Researcher: The target is a DUF86 domain-containing protein from Planctomycetota.

Target sequence: MRRDPDRDDGAYLWDMLRHAEELVRIAGSRTIEDLKSDRIFRLAVERLIEIIGEASRSVGDETRRRHANIQWRAIEAQRHVLAHEYGDIDVHKIWRVVTTHVPELIEQLRPIVPDPPPDPLPEE

Starting nanobody, numbered sequentially: QVQLVESGGGLVQAGGSLRLSCAASGRTFRINVMGWFRQAPGKEREFVAAIRWVLGNTYYADSVKGRFTISRDNAKNTVYLQMNSLKPEDTAVYYCAAKENLNEDFSEENFDYWGQGTQVTVSS

Computed backbone of the complex, before any changes:
């Protein structure tokens, strides 16, 4: 009677929100030129986009239907802007994710995350 | 449960300036918009300004455009209203308000949380 660990869509929603807010925070007042020239910043941005997409895939279908205003498939697909076989990245697409899509996602998540938050994920 | 506390009100001569502050505390993670309303004696409470918490977009009533500036400090969960070129008709109790919904309908019924208000008096 072994079962997978409990799944909690609330925990995934909070995981998406925390990483999305971190992405906006580290972007701060930076510009697209910083994304081009600052490798550490770019790698952090890319990893945060991946984490948000991974958490989005874990959210169950009922929760997705309840919150259909969120673009679940688009969030999962955002990591594809990172997929370059030779290291070239479409920085304009990534910058649009950072400056438009992720901030909009934050605003969509903030009203729906559980209160109180579920047990937190490991420290970030 | 969100608590909003205004400060910075007072008496000022026409042409002068005041800066109002509103500190938000409690379970603020669901708030997407913060703003200011005002109510002069015998009048209905009216919208003054709002700021979209995540993206920073600002909105103003026509009567205050060019004279008032709303801003935020995310680290302190605080919004500010810088009021310049004050006129006697700006005399009112100023209320801080916050809402979870992102719609751009700034009617008072769309705001979920309210402060107790701070008096601003502009003398001739």
């Amino acid at each position: 009677m072994r079962r997978d660990p409990d799944r909690d869509d609330g925990a995934y929603l909070w995981d998406m929100l925390r990483h999305a807010e971190e992405l906006v925070r580290i972007a701060g007042s930076r510009t697209i030129e910083d994304l081009k020239s600052d490798r550490i910043f770019r790698l952090a941005v890319e990893r945060l986009i991946e984490i948000i997409g991974e958490a989005s895939r874990s959210v169950g279908d009922e929760t997705r239907r309840r919150h259909a205003n969120i673009q679940w498939r688009a969030i999962e697909a955002q990591r594809h802007v990172l997929a370059h076989e030779y290291g070239d990245i479409d920085v304009h697409k990534i910058w649009r994710v950072v400056t438009t899509h992720v901030p909009e996602l934050i605003e969509q998540l903030r009203p729906i995350v559980p209160d109180p938050p579920p047990d937190p994920l490991p420290e970030e | 449960q969100v608590q909003l506390v205004e400060s910075g009100g007072g008496l000022v001569q026409a042409g002068g300036s005041l800066r109002l502050s509103c500190a938000a505390s409690g379970r603020t993670f669901r708030i997407n918009v913060m703003g200011w309303f005002r109510q002069a004696p015998g009048k209905e409470r009216e919208f003054v300004a709002a700021i979209r918490w995540v993206l920073g977009n600002t909105y103003y009533a026509d009567s205050v455009k060019g004279r008032f500036t709303i801003s935020r400090d995310n680290a302190k969960n605080t919004v500010y209203l810088q009021m310049n070129s004050l006129k006697p008709e700006d005399t009112a109790v100023y209320y801080c308000a916050a809402k979870e919904n992102l719609n751009e309908d700034f009617s008072e019924e769309n705001f979920d949380y309210w402060g107790q208000g701070t008096q601003v008096t502009v003398s001739s």

Modeller: All structures and binding effects here are computed, not measured.

Researcher: Binder L55, in CDR2, rests against target P103 and E107. How does L55W affect recognition?

Modeller: Predicted recognition suffers greatly, with no reliable binding pose. The indole may be too bulky here. The starting design remains the template, our best so far.

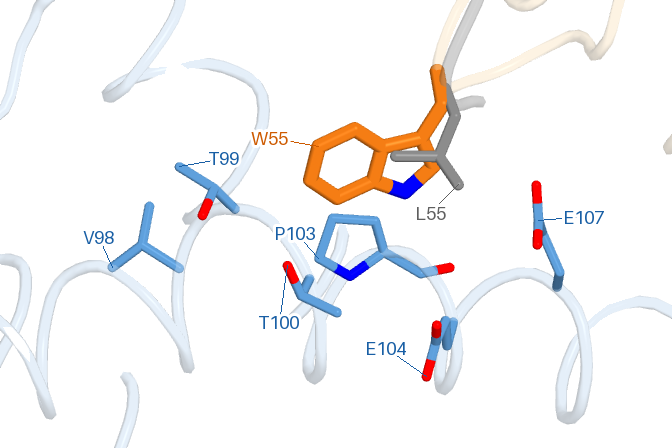
L55W overlaid on the template's pose near target P103 and E107, with the old side chain gray, the new orange and target residues blue. Each close-up shows one of several predicted models, with close polar atoms joined by dashes; the text follows the consensus of the predictions, so the two can differ.

Researcher: In CDR1, I31 hydrogen-bonds through its backbone to target R110. Does the I31D candidate bind more or less avidly?

Modeller: Far less avidly, by prediction, and its placement is uncertain. Aspartate could make the same backbone bond, so repulsion from nearby target E107 may be responsible.

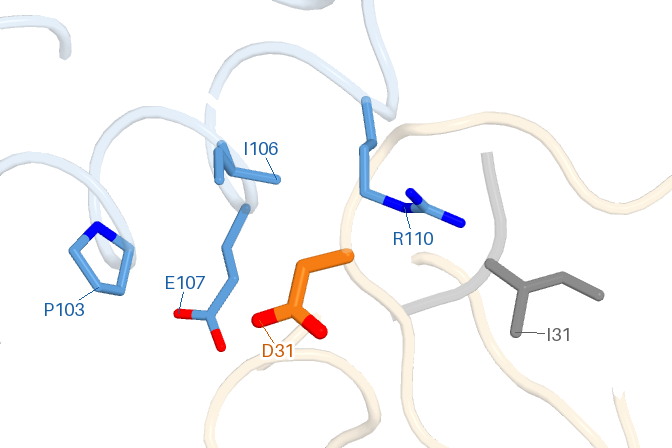
I31D overlaid on the template's pose near target E107 and R110.

Researcher: Binder R27 forms a salt bridge with target D115, while binder N32 touches target E107 and R110, hydrogen-bonding to E107's backbone. Does binding fall with R27L/N32D?

Modeller: Yes, predicted binding falls sharply, and no clear complex emerges. Removing a positive charge and adding a negative one probably suits these acidic partners poorly.

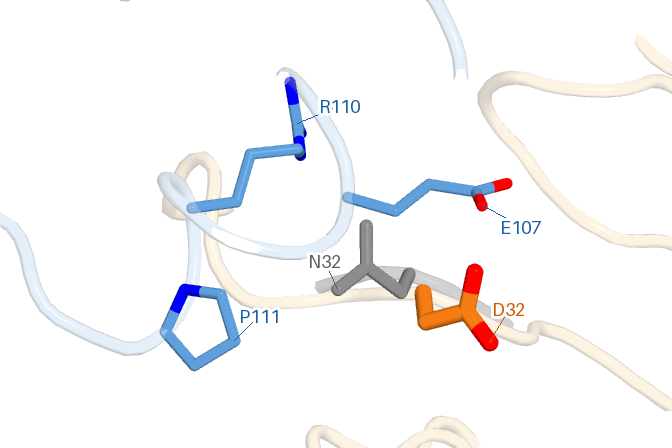
N32D overlaid on the template's pose near target E107 and R110.

Researcher: F29V/N32H changes that asparagine and the CDR1 ring lying against target W14, V113 and D115. Is it expected to enhance or reduce affinity?

Modeller: To reduce it greatly, leaving no dependable pose. Valine may cover too little surface, or histidine may fit poorly.

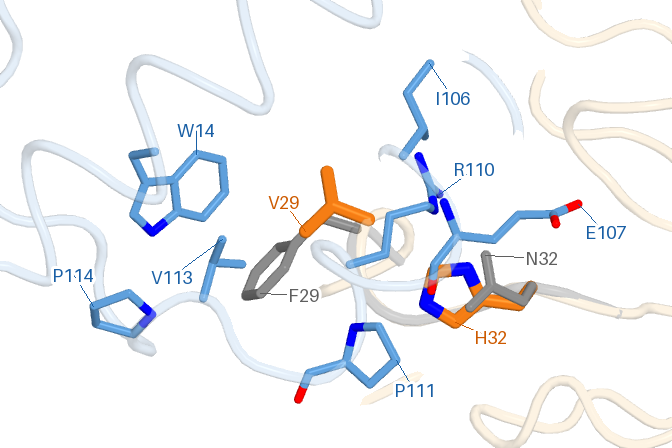
F29V/N32H overlaid on the template's pose near target W14, E107 and R110.

Researcher: F29Y/L55I alters the same ring and the leucine beside target P103 and E107. Is it better, worse or the same?

Modeller: Better in predicted binding, so it becomes the template. Y29 keeps the ring's packing, reaches target P117 and hydrogen-bonds to D115, though its backbone bond to R110 goes. I55 only grazes its neighbours. Binder R30 gains a salt bridge to target D115, while binder R52 loses packing against target E107. The added hydroxyl plausibly helps, but neither replacement is tested alone.

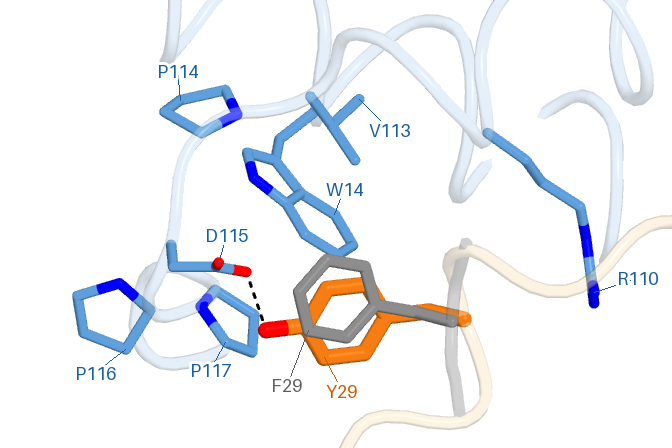
F29Y beside target W14, V113, D115 and P117.

Researcher: In CDR2, R52 still pairs with target E107; in CDR3, E100 brushes target P111. Would R52L/E100W mature affinity?

Modeller: No, predicted affinity erodes badly, with no convincing pose. Leucine cannot keep the salt bridge, and tryptophan may add crowding.

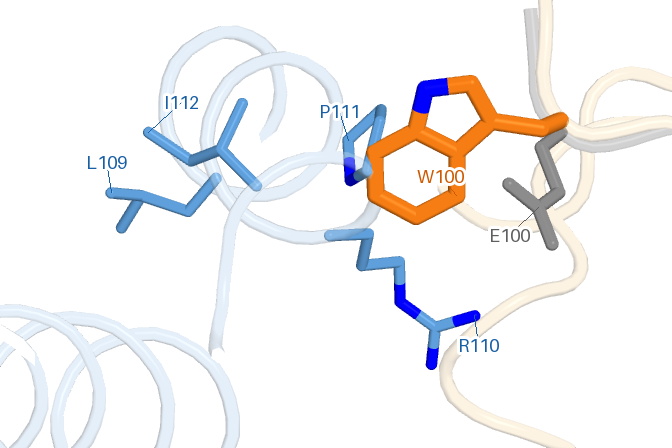
E100W overlaid on the template's pose near target R110 and P111.

Researcher: Besides pairing with D115, binder R30 hydrogen-bonds to the target backbone at P111 and V113. What does R30Y do to recognition?

Modeller: Modelled recognition suffers severely, and the binder has no settled position. Tyrosine probably cannot replace arginine's charge and multiple hydrogen-bond donors.

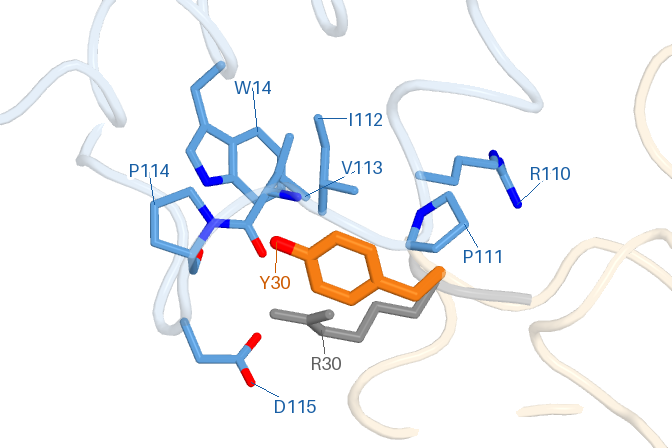
R30Y overlaid on the template's pose near target P111, V113 and D115.

Researcher: R52I replaces only the arginine paired with target E107. Is binding more or less avid?

Modeller: Much less avid in the prediction, without a trustworthy pose. This single replacement suggests the salt bridge matters, since isoleucine offers glutamate no polar partner.

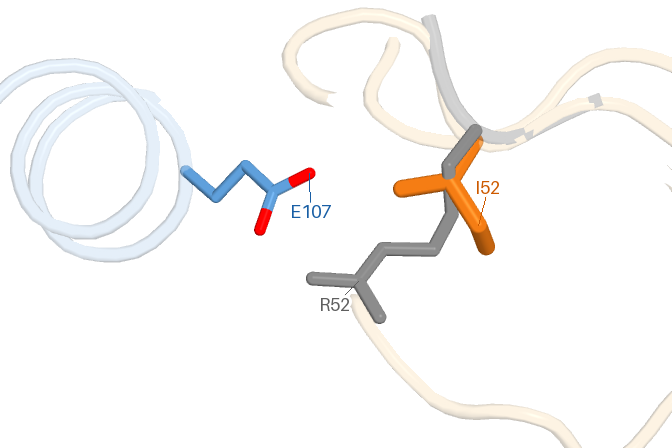
R52I overlaid on the template's pose near target E107.

Researcher: V54 in CDR2 nestles against target P103, I106 and E107, and L102 in CDR3 also meets E107. Does V54G/L102M lower binding?

Modeller: Yes, computed binding drops steeply, and the pose is unresolved. Glycine may remove useful packing and loosen CDR2, though methionine could contribute.

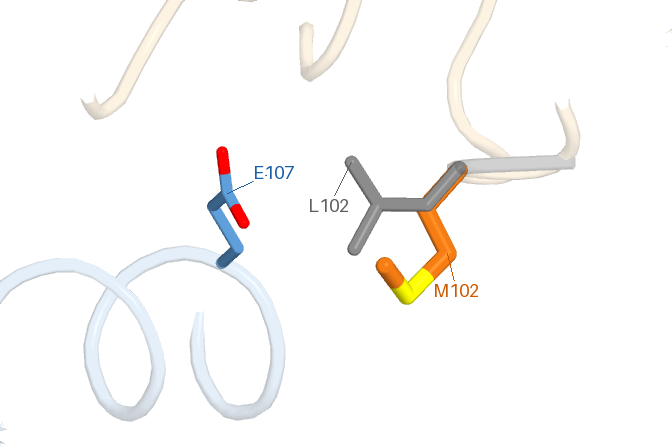
L102M overlaid on the template's pose near target E107.

Researcher: Binder Y29 touches target W14, V113 and P117 and hydrogen-bonds to D115. Should Y29W enhance or reduce affinity?

Modeller: It is expected to reduce it. W29 retains target W14 and P117 and regains the backbone bond to R110, but loses V113 and D115. The larger ring apparently cannot reproduce tyrosine's fit and hydrogen bond.

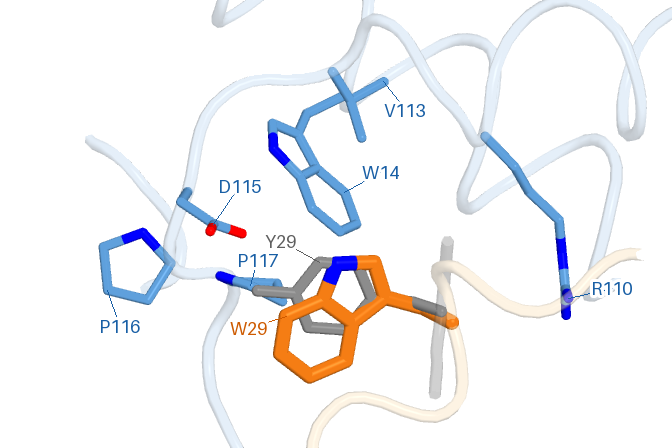
Y29W beside target W14, R110, D115 and P117.

Researcher: L102A shortens the binder leucine lying against target E107. Is this candidate better, worse or the same?

Modeller: Its predicted binding is better, and L102A joins the template. Alanine still touches E107, so the contacts do not explain the gain. Less hydrophobic bulk beside a charge may help.

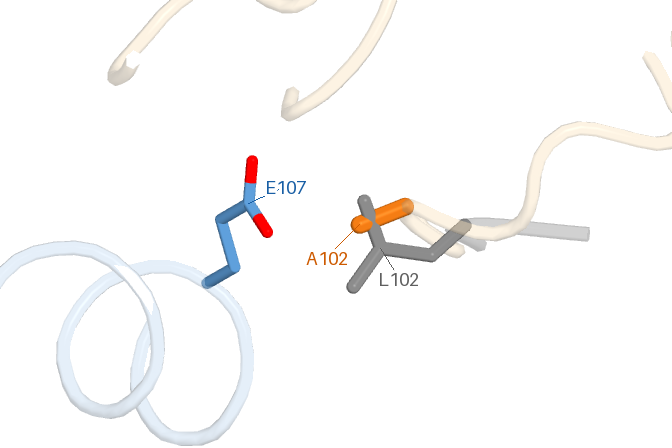
L102A beside target E107.

Researcher: Binder R52 and A102 both meet target E107. Would R52F/A102G be affinity-maturing?

Modeller: No, modelled affinity erodes heavily, with no reliable arrangement. Phenylalanine lacks the charge and glycine the contacting methyl group; either loss could matter.

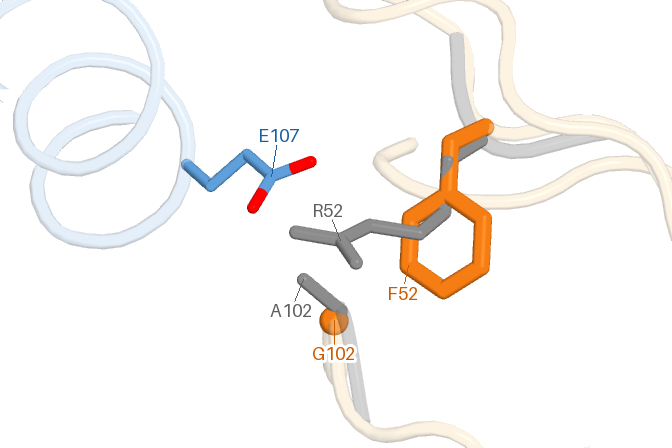
R52F/A102G overlaid on the template's pose near target E107.

Researcher: I31P/R52H changes the residue whose backbone bonds to target R110, along with that same arginine. How does recognition respond?

Modeller: It is predicted to suffer greatly, and no clear pose emerges. Proline lacks an amide hydrogen and may distort CDR1, while histidine is shorter than arginine and mostly neutral.

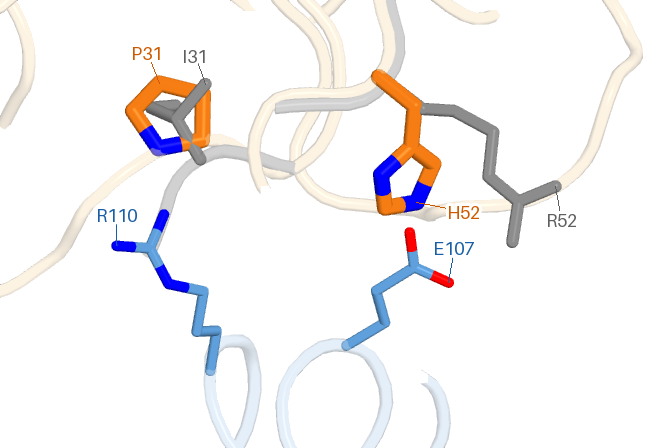
I31P/R52H overlaid on the template's pose near target E107 and R110.

Researcher: Binder Y29 and R30 together engage target W14 and the stretch from P111 to P117. Does Y29I/R30K bind more or less avidly?

Modeller: Far less avidly, as modelled. I29 instead meets target L17 and R110, with a backbone bond to the latter. K30 only skims target R110, P111, V113 and D115. Charge alone seems insufficient to keep arginine's bonds, although losing the ring may also displace the loop.

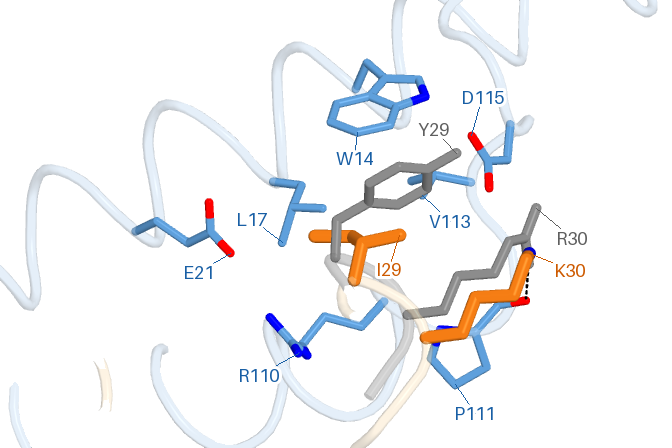
Y29I/R30K beside target W14, L17, R110 and D115.

Researcher: W53 in CDR2 lightly touches target R110, and the binder's S107 in CDR3 makes no lasting contact. Does binding decline with W53L/S107T?

Modeller: No, predicted binding rises, and both replacements enter the template. L53 remains marginal against R110 and T107 has no stable partner, so the contacts leave this gain unexplained.

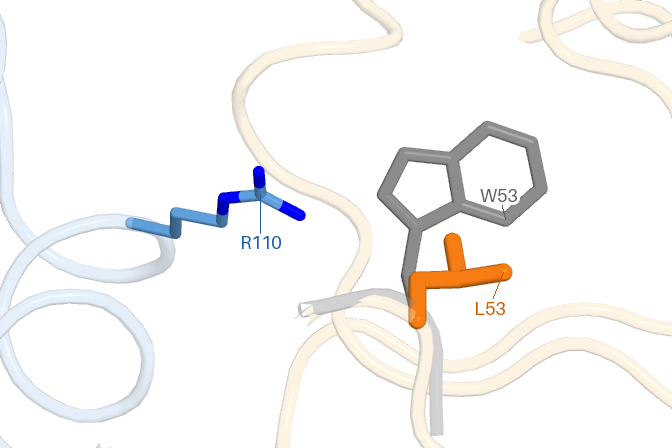
W53L beside target R110.

Researcher: Y29A/R52Y replaces the ring against target W14 and the arginine paired with target E107. Is it expected to enhance or reduce affinity?

Modeller: To reduce it strongly, with the pose left uncertain. The binder probably loses an anchor at each end of the site.

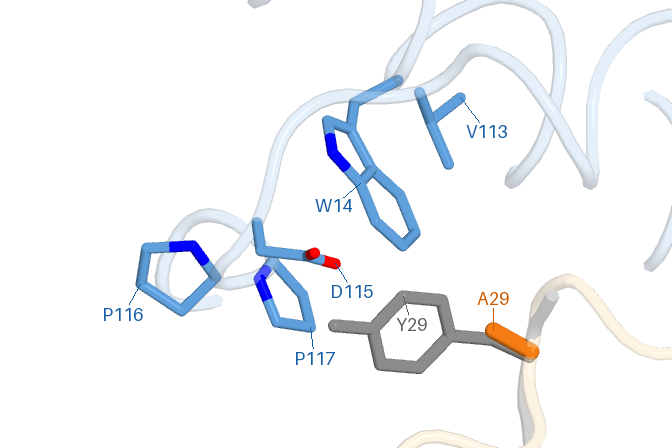
Y29A overlaid on the template's pose near target W14, D115 and P117.

Researcher: R27D reverses the charge of a CDR1 residue salt-bridged to target D115. Is that better, worse or the same?

Modeller: Far worse for predicted binding, with no dependable placement. Attraction likely turns into repulsion between two aspartates.

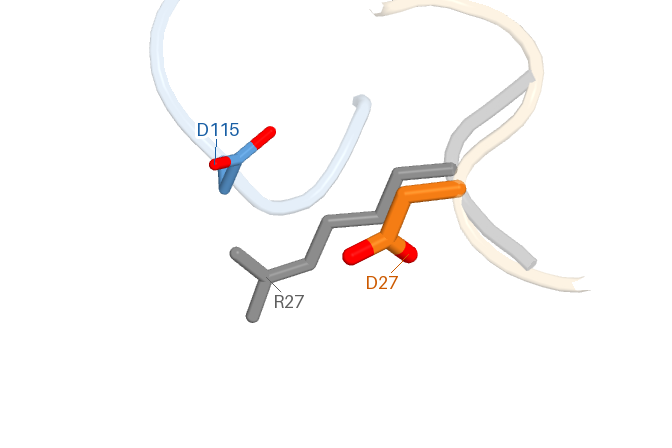
R27D overlaid on the template's pose near target D115.

Researcher: R27N/N32K replaces that arginine and the asparagine bonded to target E107's backbone. Would it mature affinity?

Modeller: No, computed affinity erodes sharply, without a credible pose. N27 cannot form the salt bridge, and K32 may be repelled by target R110.

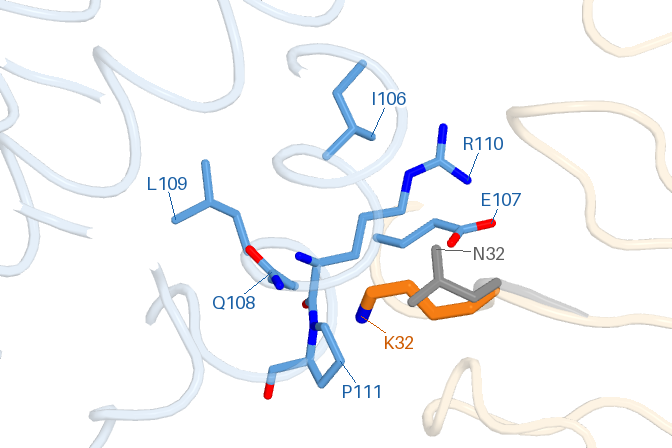
N32K overlaid on the template's pose near target E107 and R110.

Researcher: Which design is best overall?

Modeller: The one carrying F29Y/W53L/L55I/L102A/S107T, which has a confidently modelled interface and is predicted to bind far better than the start.

Its sequence: QVQLVESGGGLVQAGGSLRLSCAASGRTYRINVMGWFRQAPGKEREFVAAIRLVIGNTYYADSVKGRFTISRDNAKNTVYLQMNSLKPEDTAVYYCAAKENANEDFTEENFDYWGQGTQVTVSS

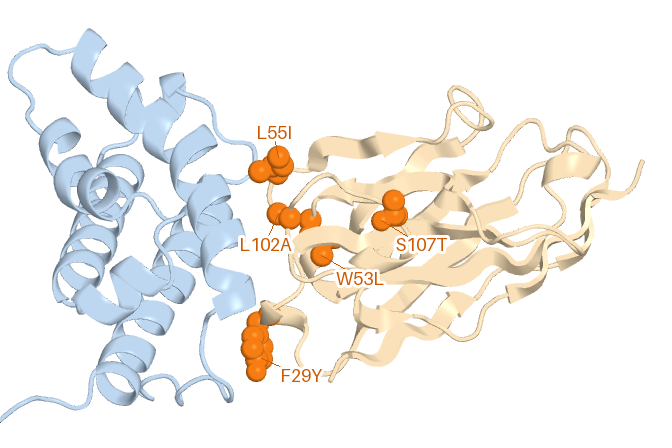
The final complex, with the target pale blue, the binder pale orange and side chains that differ from the start as orange spheres.

Researcher: What does this target want from a binder?

Modeller: The predictions favor arginines facing its acidic residues: binder R27 and R30 at target D115, and binder R52 at target E107. At binder position 29 they favor tyrosine, which lies against target W14, V113 and P117 while hydrogen-bonding to D115.

The best design also keeps binder I31 and N32 for hydrogen bonds to target R110 and E107, and binder V54 for compact hydrophobic packing, though N32 and V54 are never replaced alone. Alanine is preferred over leucine at binder position 102, and W53L/S107T helps as a pair for unclear reasons.

The predictions argue against replacing those arginines, putting aspartate at binder position 27 or 31, or putting tryptophan at 29 or 55. Losing the ring at 29 also looks unfavorable, although that evidence comes only from paired replacements.